# Side-chain replacements in a nanobody against a DUF4258 protein

The target is a DUF4258 domain-containing protein from the Patescibacteria group.

Target sequence: MIIVERKPEKILWTEHSKRKMRYYRLSEGKVLRVLRRPDRKEEGIAPKTIAVMQKSGTKKRPTEIWMMYQIKNEKLRKVIIISAWRYPGISPIGEKLPIPIDILEELSDLIN

Starting nanobody, numbered sequentially along the chain: QVQLVESGGGVVQPGRSLRLSCAASGFLFSVVSMGWYRQAPGKQRELVASIDLYYGNTNYADSVKGRFTISRDNSKNTMYLQMNSLKPEDTAVYYCAKMSRRQSGETYTYWGQGTQVTVSS

All structures and effects on binding described here are computed predictions, not laboratory measurements.

## 1. V31I

V31, in the binder's CDR1, rests against target I45, L104 and S108. With isoleucine here, predicted affinity increases, and the replacement is kept. I31 retains these partners and reaches target L107, probably filling the hydrophobic patch more completely. Nearby, binder L28 leaves target A46, and binder Y54 leaves target I45.

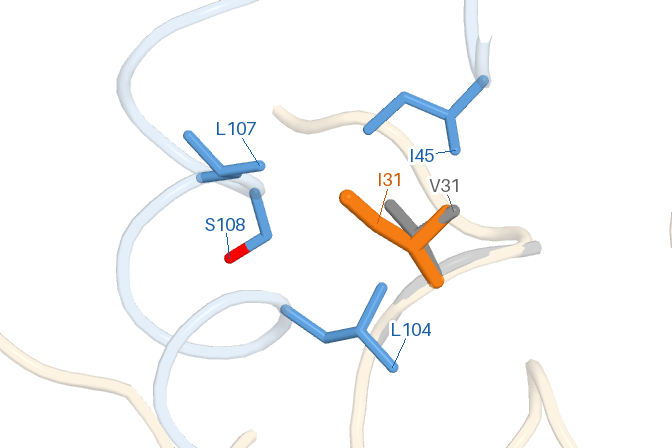
V31I beside target I45, L104, L107 and S108, with the old side chain gray, the new one orange and target residues blue. In every panel, a dashed line is a polar contact in that particular model; a bond that most other predictions lack is treated as absent in the text.

## 2. L28I

Binder L28 now touches target I45 and shares a backbone hydrogen bond with target S108. Isoleucine is predicted to weaken binding, so leucine stays. I28 trades both interactions for target A46 and I111, while binder V32 loses S108 and binder Y54 regains I45. Branching closer to the backbone may shift CDR1 unfavorably.

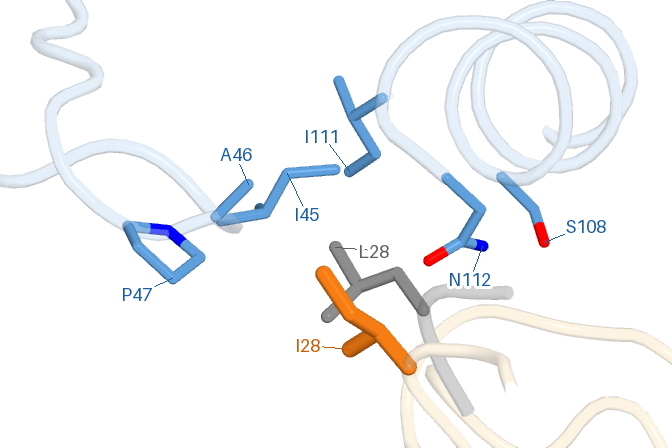
L28I among target I45, A46, S108 and I111.

## 3. R101Y

In CDR3, binder R101 lies against target D102, E105 and E106, forming a salt bridge with E105. The tyrosine mutant is expected to be a far weaker binder and is dropped. It cannot be placed reliably on the target, plausibly because a neutral ring complements this acidic patch poorly.

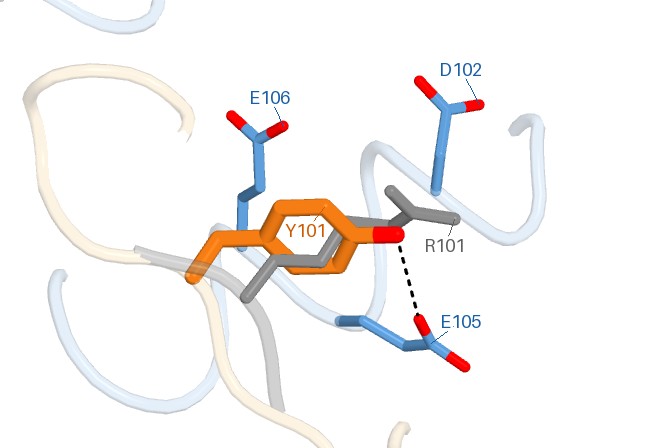
R101Y near target D102, E105 and E106.

## 4. Q103G + Y108F

Binder Q103 touches target E15 and L110, and its backbone hydrogen-bonds to target R19. Binder Y108, also in CDR3, hydrogen-bonds to target D109. The double mutant is predicted to bind better and becomes the best design so far. G103 keeps the backbone bond, while F108 only grazes D109. These reduced contacts do not explain the gain, and neither replacement can be credited alone.

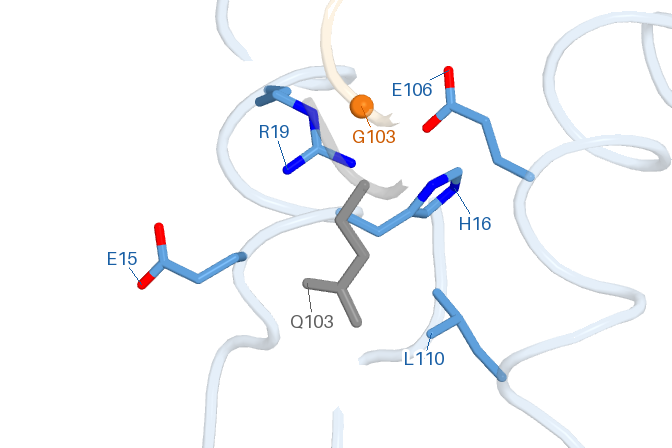
Q103G near target E15, H16, R19 and L110.

## 5. R101S

Serine replaces binder R101, which spans target D102, E105 and E106. Predicted affinity decreases, and arginine is retained. S101 touches and hydrogen-bonds to E105 alone, suggesting that a short, neutral side chain cannot match arginine's reach and charge.

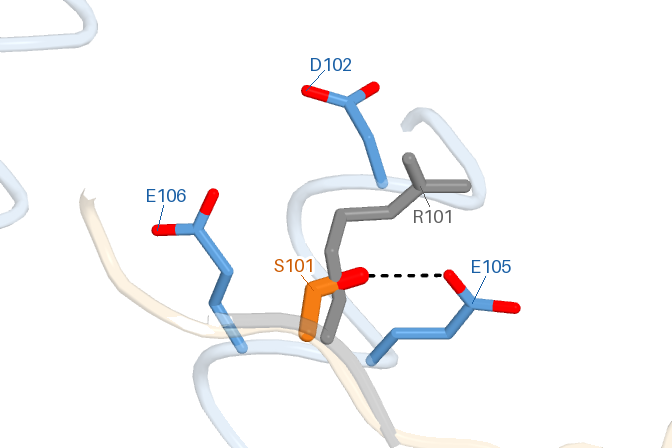
R101S beside target D102, E105 and E106.

## 6. I31L

Binder I31, seated against target I45, L104, L107 and S108, becomes its isomer leucine. This is predicted to weaken binding greatly and is not kept. L31 contacts only I45 and S108. Since both side chains are hydrophobic and equal in size, shape is the likely difference.

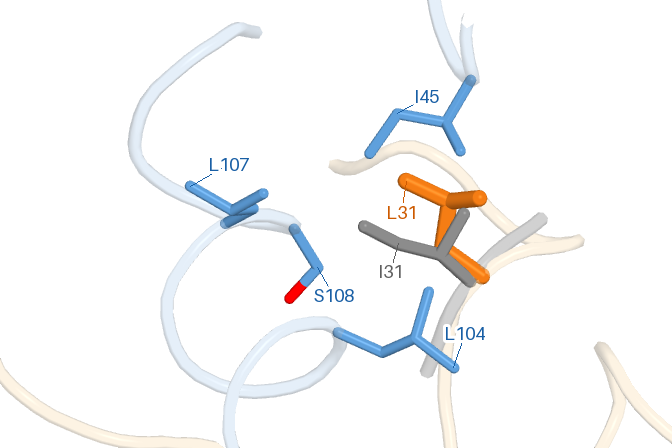
I31L against target I45, L104, L107 and S108.

## 7. Y54D

In CDR2, binder Y54 contacts target K96, I99 and L104 and hydrogen-bonds to the backbone of target L97. The aspartate mutant is predicted to bind far worse and is discarded. Its position on the target is uncertain, but a short, charged side chain probably suits this largely nonpolar site poorly.

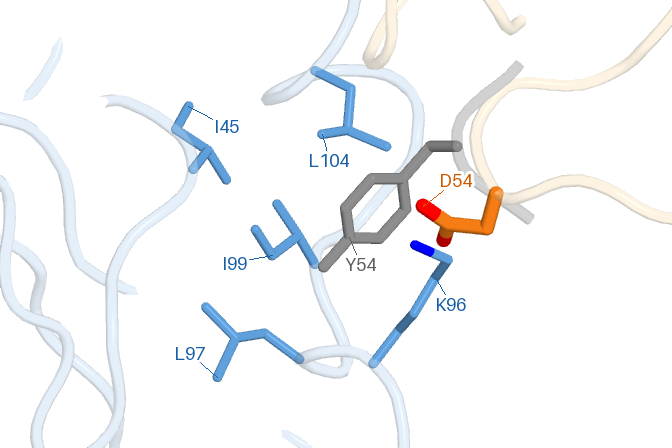
Y54D superimposed on the earlier pose, with target K96, L97, I99 and L104.

## 8. I31T + R101T

Threonine replaces both binder I31, on the hydrophobic patch around target L104, and binder R101, paired with target E105. Predicted affinity decreases sharply, so neither is adopted. No dependable arrangement emerges. Added polarity at 31 and lost charge at 101 could each contribute.

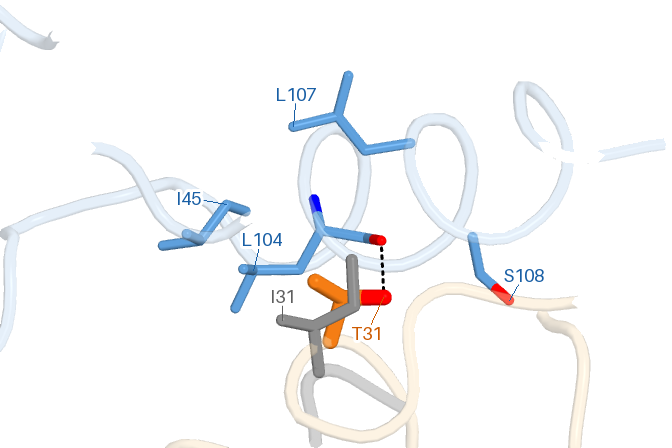
I31T with target I45, L104, L107 and S108.

## 9. Y55R + S100F

Binder Y55 hydrogen-bonds to the backbone of target L97 and I99 and leans on target I101. Binder S100 hydrogen-bonds to target D109. The mutant is expected to be a much weaker binder and is set aside. Its contacts cannot be assigned reliably, though disrupted hydrogen bonding at either site is a plausible cause.

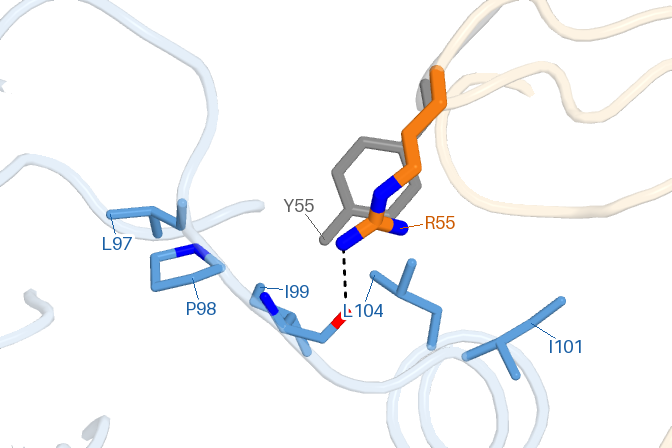
Y55R near target L97, I99 and I101.

## 10. Y55P

Proline replaces binder Y55, the hydrogen-bonding partner of target L97 and I99. The mutant is predicted to bind far worse, and tyrosine stays. The bound geometry is unresolved. Proline donates no hydrogen bonds and restricts the backbone, so it may both release the target loop and distort CDR2.

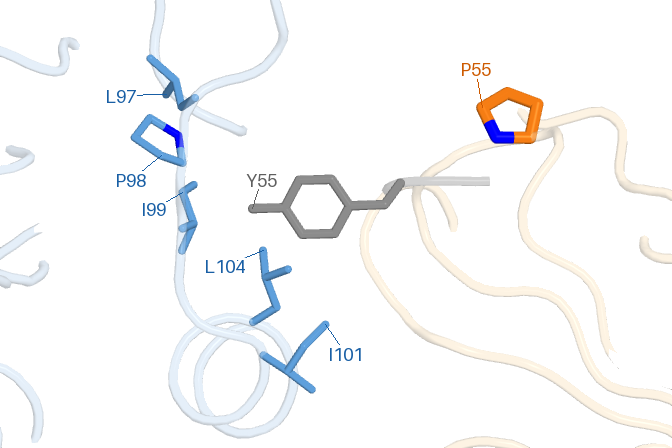
Y55P superimposed on the earlier pose, with target L97, I99 and I101.

## 11. L28I + E106D

Binder L28 meets target I45 and the backbone of target S108, whereas binder E106 has no steady target partner. Together the replacements are predicted to weaken binding and are dropped. I28 keeps the backbone bond but exchanges I45 for target I111, and binder D106 remains unengaged. Both mutants containing I28 lose its contact with I45, which may explain the preference for leucine.

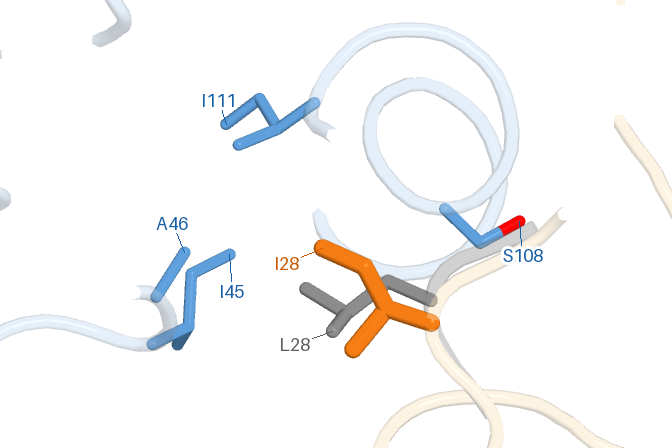
L28I with target I45, A46, S108 and I111.

## 12. F27S + Y110K

Binder F27 lightly brushes target S108, D109 and N112, and binder Y110 just reaches D109. Predicted affinity decreases steeply, leaving the best design so far unchanged. S27 skims only N112, and K110 forms a salt bridge with D109. Binder S33 gains a hydrogen bond to target E105, but binder L28 loses its backbone bond to S108. The new polar contacts apparently cannot offset the loss of one or both rings.

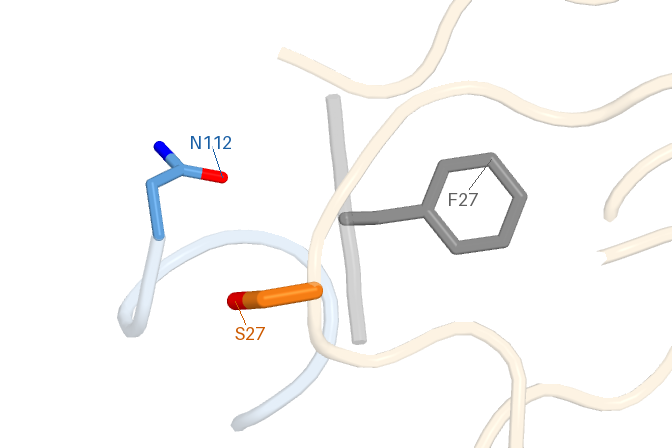
F27S near target N112, with the earlier binder superimposed on the new pose.

## 13. F27N

Binder F27, at the fringe of target S108, D109 and N112, now changes alone. The asparagine mutant is expected to be a far weaker binder and is not retained. It has no trustworthy placement. Such faint original contacts hardly explain the loss, so the ring may instead support the shape of CDR1.

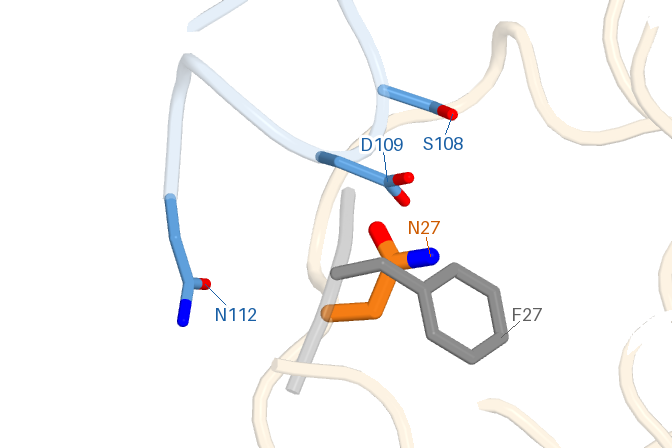
F27N superimposed on the earlier pose, with target S108, D109 and N112.

## 14. I31L + S33Y

Binder I31 sits against target I45, L104, L107 and S108, while binder S33 grazes target E105. The pair is predicted to weaken binding greatly and is discarded. Y33 finds no steady partner, and this time L31 keeps all of isoleucine's neighbors. The contacts do not explain the result, although leucine was already costly alone, perhaps through a poorer fit.

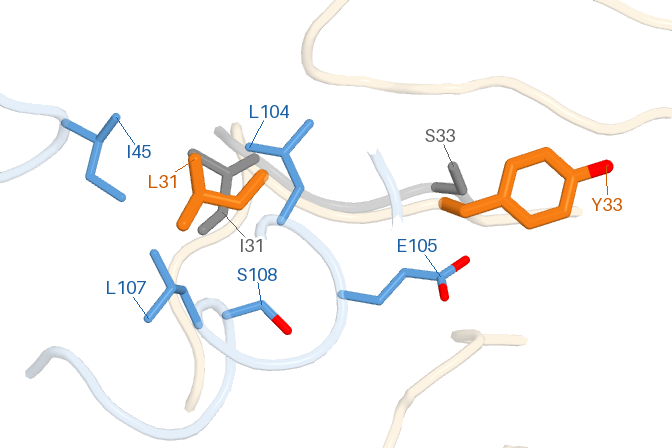
I31L + S33Y with target I45, L104, E105, L107 and S108.

## 15. D52L + M99I

Binder D52 makes marginal contact with target I101, as binder M99 does with target E105. The replacements are predicted to strengthen binding, and both are carried forward. Their own contacts stay marginal, while binder Y55 moves from target I101 to target K96. Removing a charge beside nonpolar I101 may help, but the two effects cannot be separated.

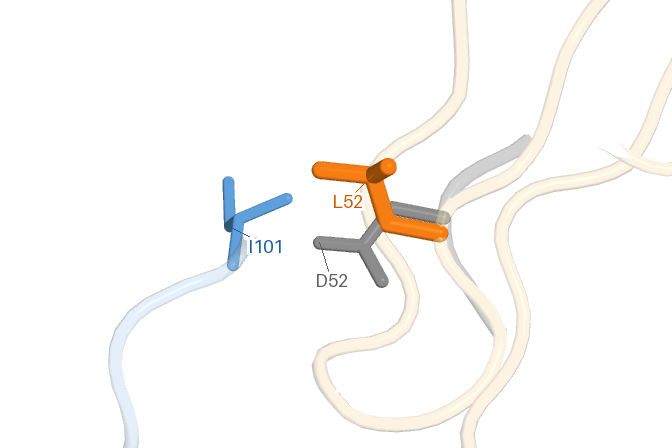
D52L beside target I101.

## 16. V32G

Binder V32 rests on target S108. The glycine mutant is expected to be a stronger binder and becomes the best design so far. G32 scarcely meets S108, but binder S33 now settles against target E105, and binder L52 against target I101. Removing the side chain may let these residues approach more closely.

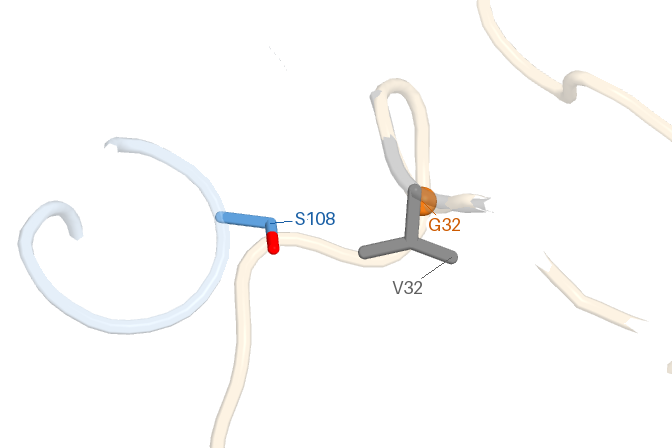
V32G beside target S108.

## 17. Y54D

In this updated background, binder Y54 lies against target K96, L97, I99 and L104 and still hydrogen-bonds to the L97 backbone. Aspartate is again predicted to weaken binding greatly, so tyrosine remains. No reliable complex emerges, suggesting that the nearby replacements have not made the ring dispensable.

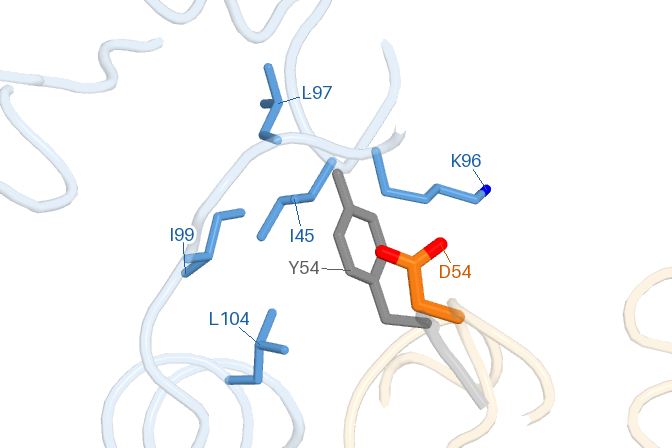
Y54D superimposed on the preceding design's pose, with target K96, L97, I99 and L104.

## What the target wants from a binder

The best design overall carries V31I + V32G + D52L + M99I + Q103G + Y108F. It is predicted to bind far better than the start, and its interface is modelled with confidence.

Final sequence: QVQLVESGGGVVQPGRSLRLSCAASGFLFSIGSMGWYRQAPGKQRELVASILLYYGNTNYADSVKGRFTISRDNSKNTMYLQMNSLKPEDTAVYYCAKISRRGSGETFTYWGQGTQVTVSS

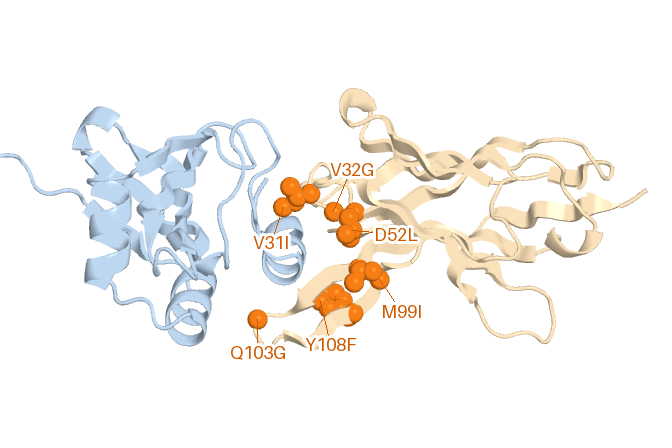
The final complex, with the target pale blue, the binder pale orange and side chains that differ from the start as orange spheres.

The predictions favor precisely shaped hydrophobic side chains in CDR1: leucine at binder 28, whose backbone bonds to target S108, and isoleucine at 31, against target I45, L104 and L107. In CDR2 they favor tyrosines at 54 and 55, which combine broad contact with hydrogen bonds to the target's loop backbone around L97. The target's acidic helical face suits long, positive side chains: binder R101 pairs with target E105, and binder K98, never varied, pairs with target D109 alongside a hydrogen bond from binder S100.

Around these anchors, the predictions favor phenylalanine at binder 27 and glycine at 32. Binder L52 with I99, and G103 with F108, are supported only as pairs. The predictions disfavor swapping leucine and isoleucine at 28 or 31, removing the rings at 27, 54 or 55, and neutralizing position 101.